# Editing a nanobody against an HPt domain protein

The starting design was a 123-residue nanobody set against a mostly helical surface of an HPt domain-containing protein from Harpellales.

Target sequence, possibly one domain of the protein: MQDSEILDHNIFNQLVEMDDDEHVFLSQLILNYFKHAETTFDKIRYCINTGDLDQLSRLGHSLKGSSASIGLTRMKQACERLQVLGKYKEQVDSNMPDEYLIEAAKIELKATEIEYKRVEEMFIYFFENQ

Starting design: QVQLVESGGGLVQAGGSLRLSCTASGRTSILYAIAWFRQAPGKERDRVSAITLLSGRTWYHDSVKGRFTISRDNAKNTVYLQMNSLKPEDTAVYYCAAIDGLYINRESLYVYWGQGTQVTVSS

The predicted pose of the binder on its target:
């Protein structure tokens, strides 16, 4: 079994190489990711509280795509698990009670936020040491 | 796009306190951090303190640690610098500045600057 790394350095290094002499592109890209992630976590909490599994899946898919685009392998996988929970009745077992899926989503959201804090610290360290 | 206005400067005796305010207006949603800089006559400008607007992470220059406290009120788009136990060497023009990126330790990347407010600490 192969463990995923927190950051795909091949993807990220390509983004670093695209950065301009004024240091705007990479910094704004990552800042926008932080804002997207934080907003998405708030929206997912709302979906969990209201039982909106369809919106949970859409939010997981959105943050998965953003995470993949900057090389965040573990965040991508965590967001995919949230996406799958939101589509669970459609794709896996239509008889699964919503309350079980909502409880699983609470647990997965907490794990996803822990991974996000790890990512946030990594990027903050990177930019503060440049 | 973003305007910063400082207030709260003035004359104070050594050992006294002042609170500076920095209020942001305009497209404030693009900002990541606000910092206080100061420049005394004949000296280079130094960063005194900074705070990130998303998470509230703070930084202090060693010369002010334990005496100055930076804080934020995002609802008011305002950052405060509480300056206690003031010394004559704290005398400077204090500027608030903001950055719309993550390189918060690079003064040259702070794009938005206030006009400055004078702080004078007398013996």
């Amino acid at each position: 079994m192969q463990d995923s790394e927190i950051l795909d350095h091949n993807i990220f290094n390509q983004l670093v190489e695209m950065d301009d002499d004024e240091h705007v592109f990479l910094s704004q890209l990552i800042l926008n990711y932080f804002k997207h992630a934080e907003t998405t976590f708030d929206k997912i909490r709302y979906c969990i509280n209201t039982g909106d599994l369809d919106q949970l899946s859409r939010l997981g898919h959105s943050l998965k795509g953003s995470s993949a685009s900057i090389g965040l392998t573990r965040m991508k996988q965590a967001c995919e698990r949230l996406q799958v929970l939101g589509k669970y009745k459609e794709q896996v077992d239509s008889n699964m009670p919503d309350e079980y899926l909502i409880e699983a989503a609470k647990i997965e959201l907490k794990a996803t936020e822990i991974e996000y804090k790890r990512v946030e610290e990594m990027f903050i360290y990177f930019f503060e040491n440049q | 796009q973003v305007q910063l206005v400082e207030s709260g400067g003035g004359l104070v005796q050594a050992g006294g306190s002042l609170r500076l305010s920095c209020t942001a207006s305009g497209r404030t949603s693009i900002l990541y951090a606000i910092a206080w800089f100061r420049q005394a006559p004949g000296k280079e400008r130094d960063r005194v303190s900074a705070i990130t607007l998303l998470s509230g992470r703070t930084w202090y220059h060693d010369s002010v640690k334990g005496r100055f406290t930076i804080s934020r009120d995002n609802a008011k788009n305002t950052v405060y610098l509480q300056m206690n136990s003031l010394k004559p060497e704290d005398t400077a023009v204090y500027y608030c500045a903001a950055i719309d990126g993550l390189y918060i330790n690079r003064e040259s990347l702070y794009v938005y600057w206030g006009q400055g407010t004078q702080v004078t600490v007398s013996s």

All structures and binding changes here were predicted by computation, not observed in experiments. Numbering runs sequentially along each chain and follows no antibody scheme.

The binder's CDR3 loop supplied most of the contacts. Its L102 lay against target I30, L31, F34 and F127, while the next few residues reached target H23, S27, E128 and Q130. CDR1 met target L31 and K35, and R57 in CDR2 formed a salt bridge with target E128.

## CDR3 and the hydrophobic patch

The first step changed L to A at position 109, where the leucine had only grazed target E22 and H23. With this edit, predicted binding weakened, and the starting design remained the running best. Alanine found no stable contact. New contacts appeared in CDR1 and CDR2, but binder R57 and N105 lost their polar links to target E128, suggesting that the leucine had helped seat the binder.

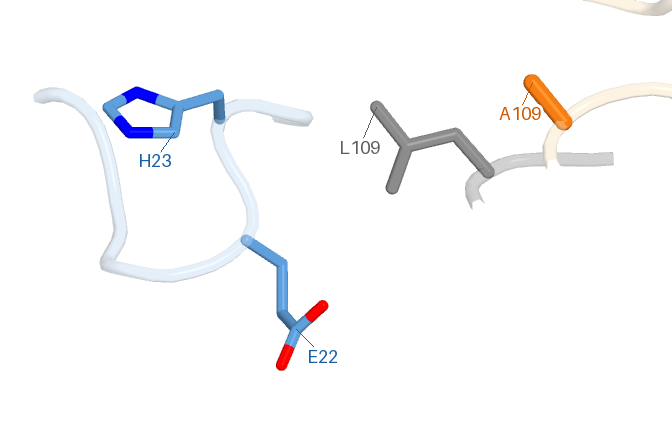
L to A at position 109 beside target E22 and H23, with the old side chain gray, the new one orange and target residues blue. Each close-up shows one of several predicted models, with close polar atoms joined by dashes; the text counts only contacts that most of the models share.

The next step paired L to V at position 102 with Y to F at position 103. The leucine had covered the hydrophobic patch around target F34, and the tyrosine had rested on target H23, S27, F127 and Q130. The variant was expected to bind far more weakly than the running best and was dropped. It could not be placed reliably on the target. Valine may have been too short for the patch, though neither edit was tested alone.

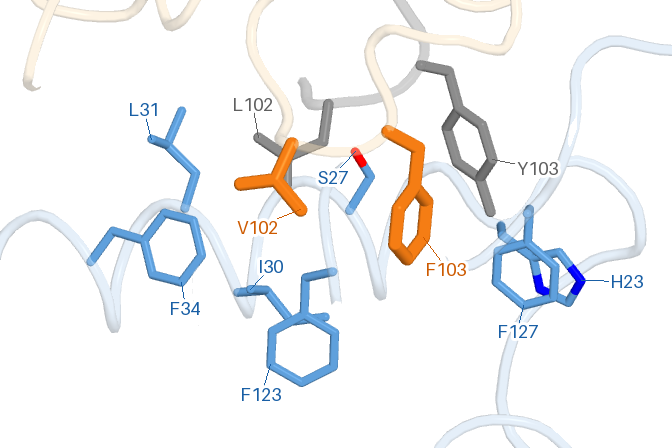
L to V at position 102 and Y to F at position 103, near target H23, I30, F34 and F127.

Then came G to N at position 101 and Y to N at position 103. The glycine had brushed target S27 and L31, while the tyrosine still lay against target H23, S27, F127 and Q130. These edits left the binder's predicted hold tighter, and both were carried forward. Binder N103 hydrogen-bonded to the backbone of target F127 and leaned on F127 and E128, whereas binder N101 made only light contact. Binder L102 lost contact with target L31, but binder R106 gained a salt bridge to target E22, which binder L109 now also pressed against. Removing the bulky ring may have let the loop settle toward E22.

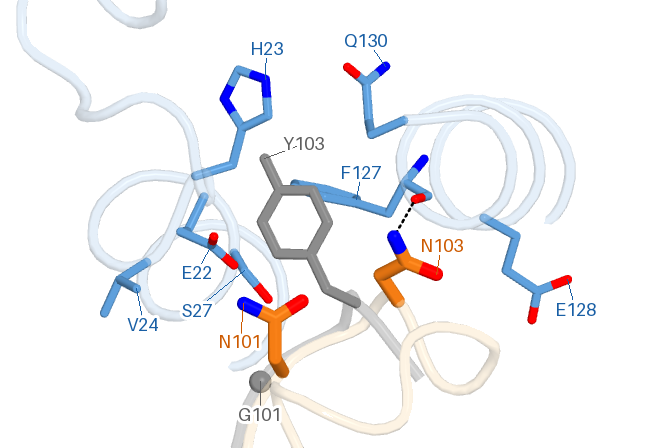
G to N at position 101 and Y to N at position 103, near target E22, S27, F127 and E128.

## CDR1 and CDR2 along the helices

Y to M at position 32 replaced a ring that had rested on target L31. In terms of predicted binding, this made the binder far inferior to the running best. No dependable bound arrangement emerged. The rigid ring may have braced the loops in a way that flexible methionine could not.

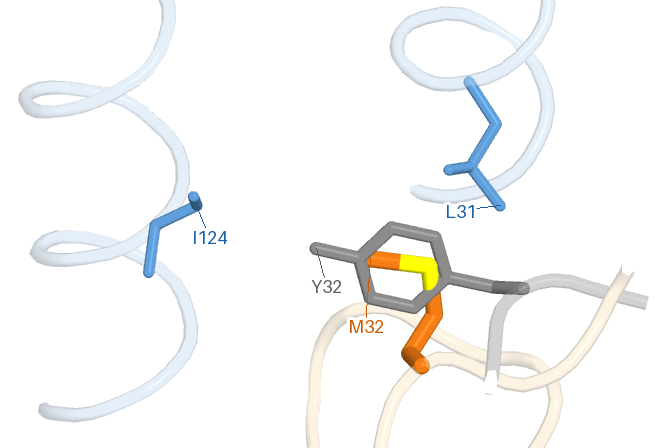
Y to M at position 32, with target L31 and I124.

S to G at position 29 came with L to I at position 31. The serine had made a backbone hydrogen bond to target K35, which the leucine only skimmed. In the presence of these edits, modelled binding appeared essentially unaffected, and neither was kept. Neither new residue held a steady contact, but binder L102 and I104 gained packing against target L31 and E128, respectively, perhaps offsetting the loss.

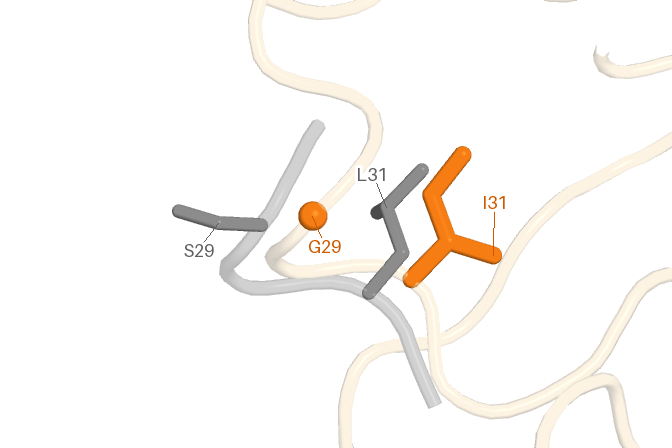
S to G at position 29 and L to I at position 31, with no target residue near enough to draw.

S to T at position 55 added a methyl group to a residue at the fringe of target E120. With this edit, predicted binding held about steady, so serine stayed. Threonine only brushed target E38 and E120, probably too short to engage either firmly.

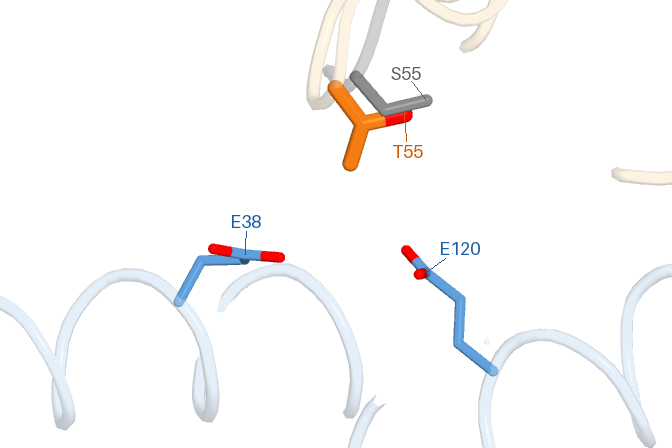
S to T at position 55, with target E38 and E120.

## CDR3 and its surroundings

The next step combined N to Q at position 101 with N to Y at position 105. Binder N101 had lightly touched target E22, H23, V24 and S27, and binder N105 had grazed target E128. The variant was predicted to bind more weakly than the running best. The glutamine met target V24 and hydrogen-bonded to S27, and the tyrosine lay against target E128. However, binder R57 and L109 lost their packing against target I124 and E22, respectively, which may have outweighed those gains.

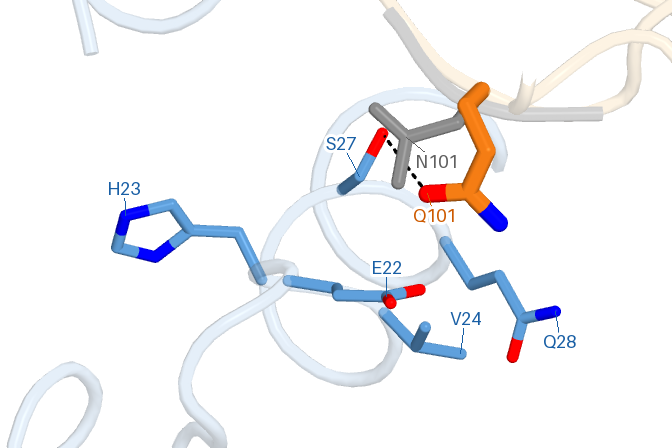
N to Q at position 101, near target V24, S27 and Q28.

S to R at position 29 was tried with N to Y at position 103. The serine had a backbone hydrogen bond to target K35, and the asparagine had bonded to the backbone of target F127. The pair left the computed hold looser than that of the running best. Arginine preserved the K35 bond, and tyrosine recovered its original contacts, but binder R106 and L109 let go of target E22. This reversal supported the idea that a ring at position 103 kept the loop away from E22, although arginine may also have contributed.

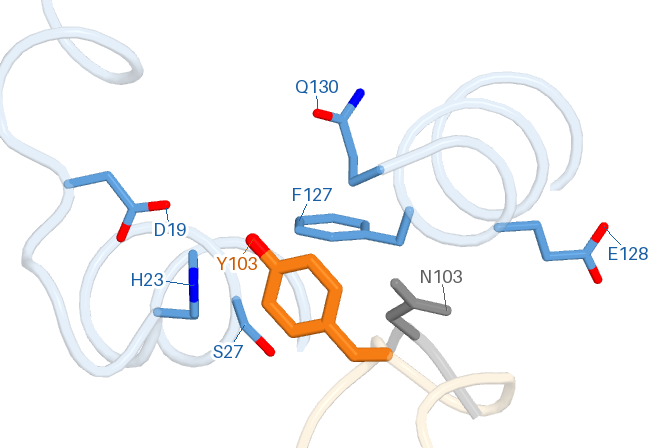
N to Y at position 103, near target H23, S27, F127 and Q130.

L to I at position 102 accompanied I to Y at position 104. The leucine had sat against target I30, F34 and F127, while the isoleucine at 104 had scarcely reached target E128. For binding the target, the edited design was predicted to be far inferior to the running best. Its placement was too uncertain to assign contacts. Branching near the backbone, which isoleucine shares with valine, may have fitted position 102 poorly, but the tyrosine could equally have been responsible.

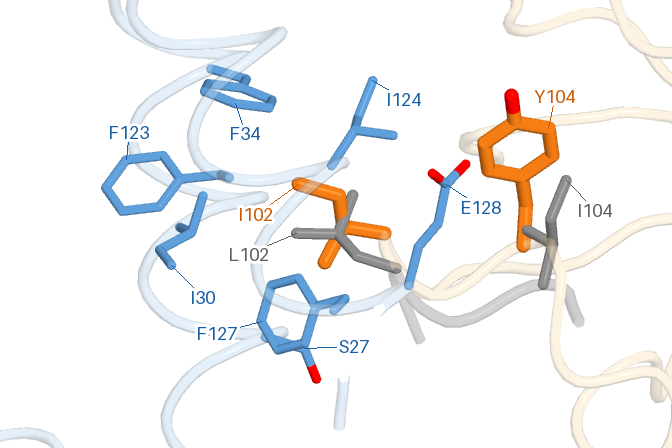
L to I at position 102 and I to Y at position 104, near target I30, F34, F127 and E128.

Another step made R to K at position 57 and L to F at position 102. The arginine had touched target I124 and paired with E128, and the leucine had occupied the hydrophobic patch. In the presence of these edits, modelled binding appeared greatly diminished. No reliable complex emerged. Phenylalanine may have crowded the patch, or lysine may have been a poor substitute in the salt bridge.

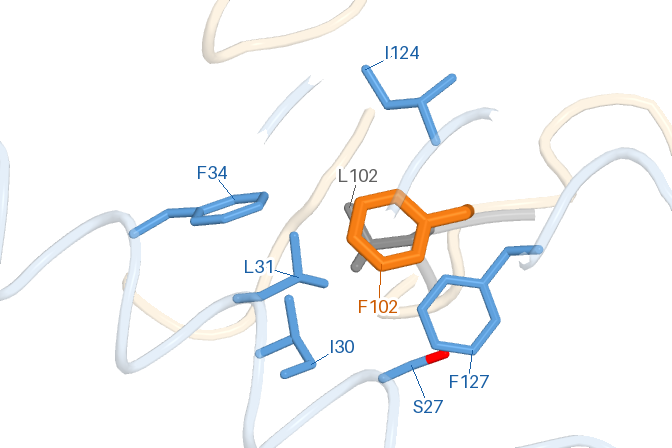
L to F at position 102, near target I30, L31, F34 and F127.

L to R at position 109 replaced a leucine lying against target E22. With this edit, predicted binding weakened sharply. Despite its complementary charge, the arginine found no steady partner. Binder R106 lost its salt bridge to target E22, binder N103 lost its bond to target F127, and binder R57 switched from target E128 to E121. As with alanine, the distant changes suggested that leucine here helped orient the binder.

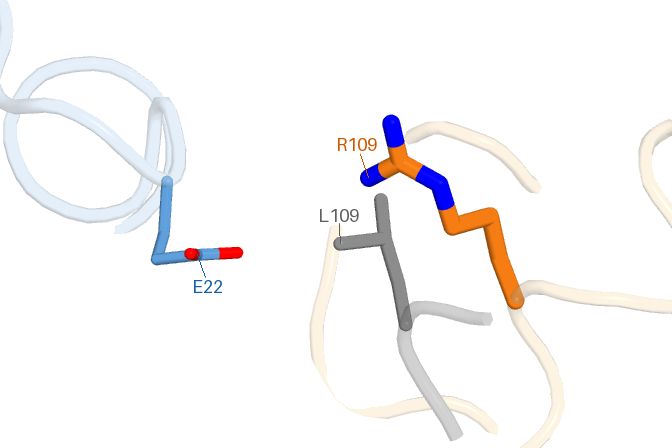
L to R at position 109, with target E22.

## Around target K35 and E38

S to I at position 29 was paired with I to L at position 30. The serine had its backbone bond to target K35, and the isoleucine had skimmed target L31 and K35. The variant was expected to bind far more weakly than the running best. Those local contacts survived, yet the binder shifted and its L109 came away from target E22. The contacts at the edited positions did not explain so large a loss.

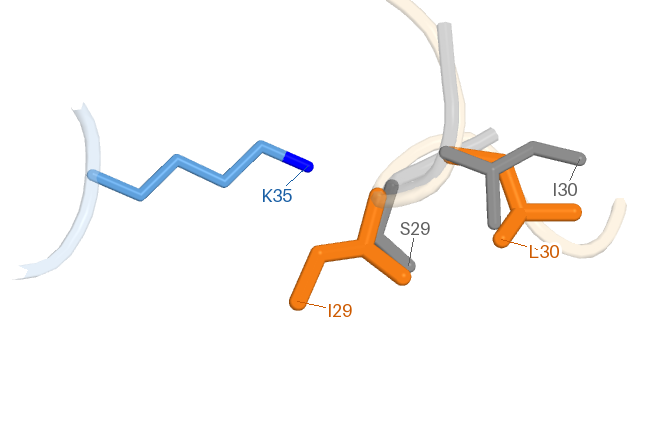
S to I at position 29 and I to L at position 30, with target K35.

Next came S to D at position 29 and S to K at position 55. The first serine had its backbone bond to target K35, and the second had hardly reached target E120. These edits left the predicted hold tighter, and both joined N101 and N103 in the running best. Aspartate kept the backbone bond, while lysine formed salt bridges with target E38 and E120, although binder R57 lost contact with target I124. Lysine's length and positive charge plausibly supplied what serine and threonine had lacked, but its contribution was not separated from the aspartate's.

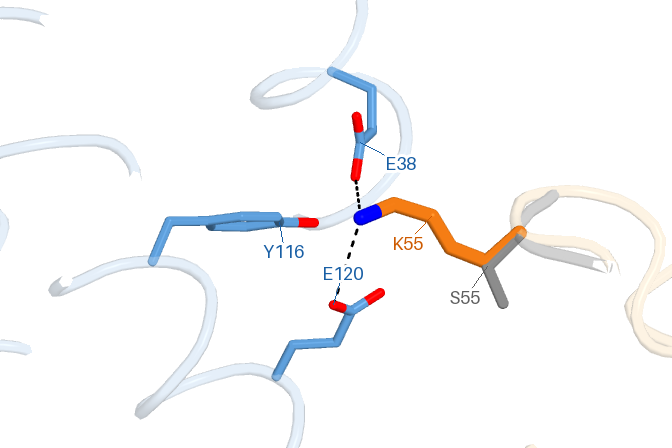
S to K at position 55, with target E38, Y116 and E120.

## Along the target from V24 to E38

N to L at position 103 replaced a residue that had rested on target F127 and hydrogen-bonded to its backbone. In predicted binding, this made the binder superior to the running best, and it was carried forward. Leucine gave up the hydrogen bond but nestled against target V24, S27, F127 and Q130. Binder L31 gained a backbone bond to target K35, and binder D100 a hydrogen bond to target Q28. Binder L109 left target E22, but the salt bridge from binder R106 remained. Leucine seemed to offer broad packing without tyrosine's bulk.

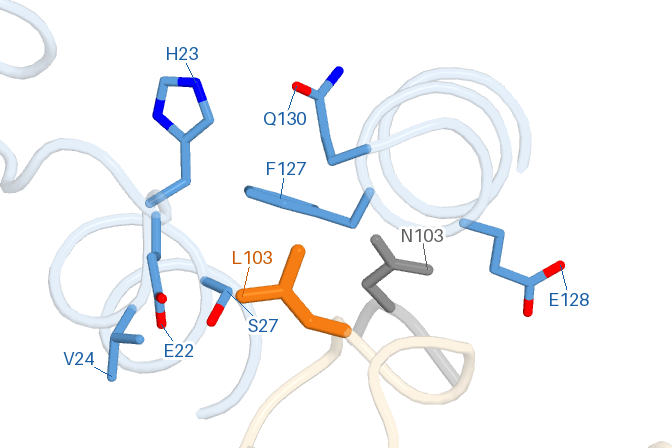
N to L at position 103, near target V24, S27, F127 and Q130.

L to I at position 54 altered a side chain then lying against target F34 and E38. In the presence of this edit, computed binding appeared about the same, and leucine was retained. Isoleucine kept target E38 and exchanged F34 for K35, apparently an even trade.

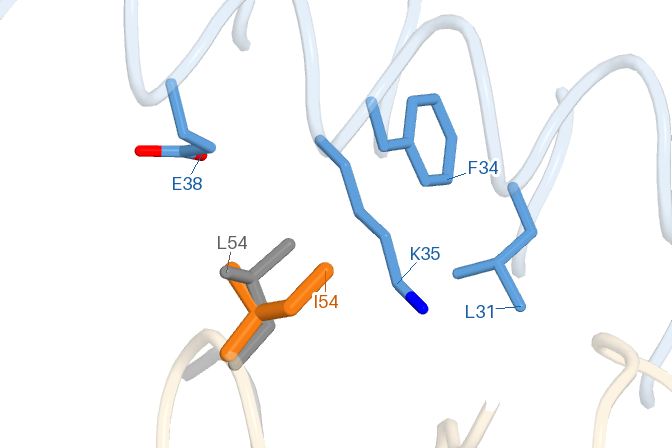
L to I at position 54, with target L31, F34, K35 and E38.

D to N at position 100 was combined with N to Q at position 101. The aspartate had hydrogen-bonded to target Q28, and the asparagine had brushed target V24, S27, Q28 and L31. With these edits, predicted binding weakened, and neither was kept. Binder Q101 bonded to target S27 and Q28, but binder N100 made only slight contact and binder L102 lost its packing against target S27. Glutamine at 101 had again added hydrogen bonding in a poorer variant, perhaps at its neighbours' expense, though it was never tested alone.

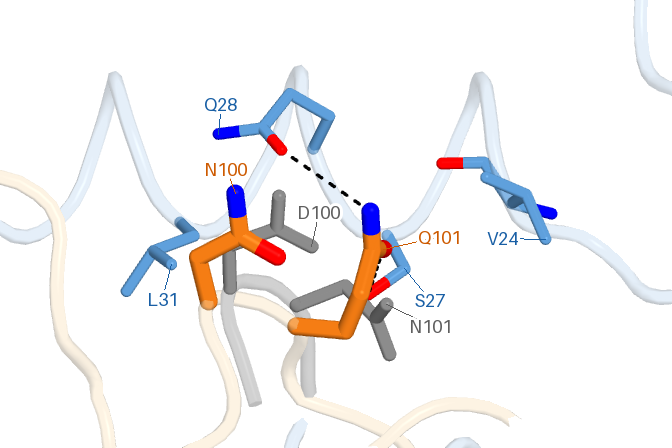
D to N at position 100 and N to Q at position 101, with target V24, S27, Q28 and L31.

## The whole interface

The best design carried S to D at position 29, S to K at position 55, G to N at position 101 and Y to L at position 103. Its interface was modelled with confidence, and it was predicted to bind far better than the starting design.

Final design: QVQLVESGGGLVQAGGSLRLSCTASGRTDILYAIAWFRQAPGKERDRVSAITLLKGRTWYHDSVKGRFTISRDNAKNTVYLQMNSLKPEDTAVYYCAAIDNLLINRESLYVYWGQGTQVTVSS

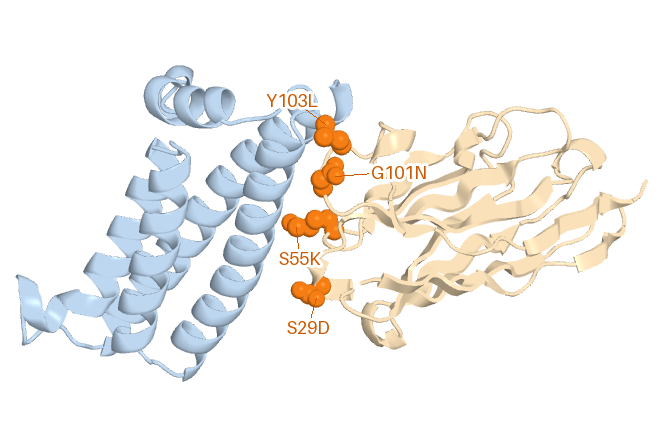
The final complex, with the target pale blue, the binder pale orange and the side chains that differ from the start as orange spheres.

The predictions favored a hydrophobic centre with charged partners around it. At the centre, binder L102 covered target I30, L31, F34 and F127, supported by leucine at binder position 103 and tyrosine at 32. Around it, long, positive side chains met the target's glutamates: binder K55 paired with target E38 and E120, R57 with E128, and R106 with E22. Binder D100 added a hydrogen bond to target Q28, and CDR1 held target K35 through backbone bonds. Binder positions 54 and 55 tolerated conservative swaps without benefit.

The predictions argued against methionine at binder position 32, and against alanine or arginine in place of L109. Less certainly, because the edits came in pairs, they disfavored replacing binder L102, lengthening position 101 to glutamine, putting an aromatic ring at 103, or combining isoleucine at 29 with leucine at 30.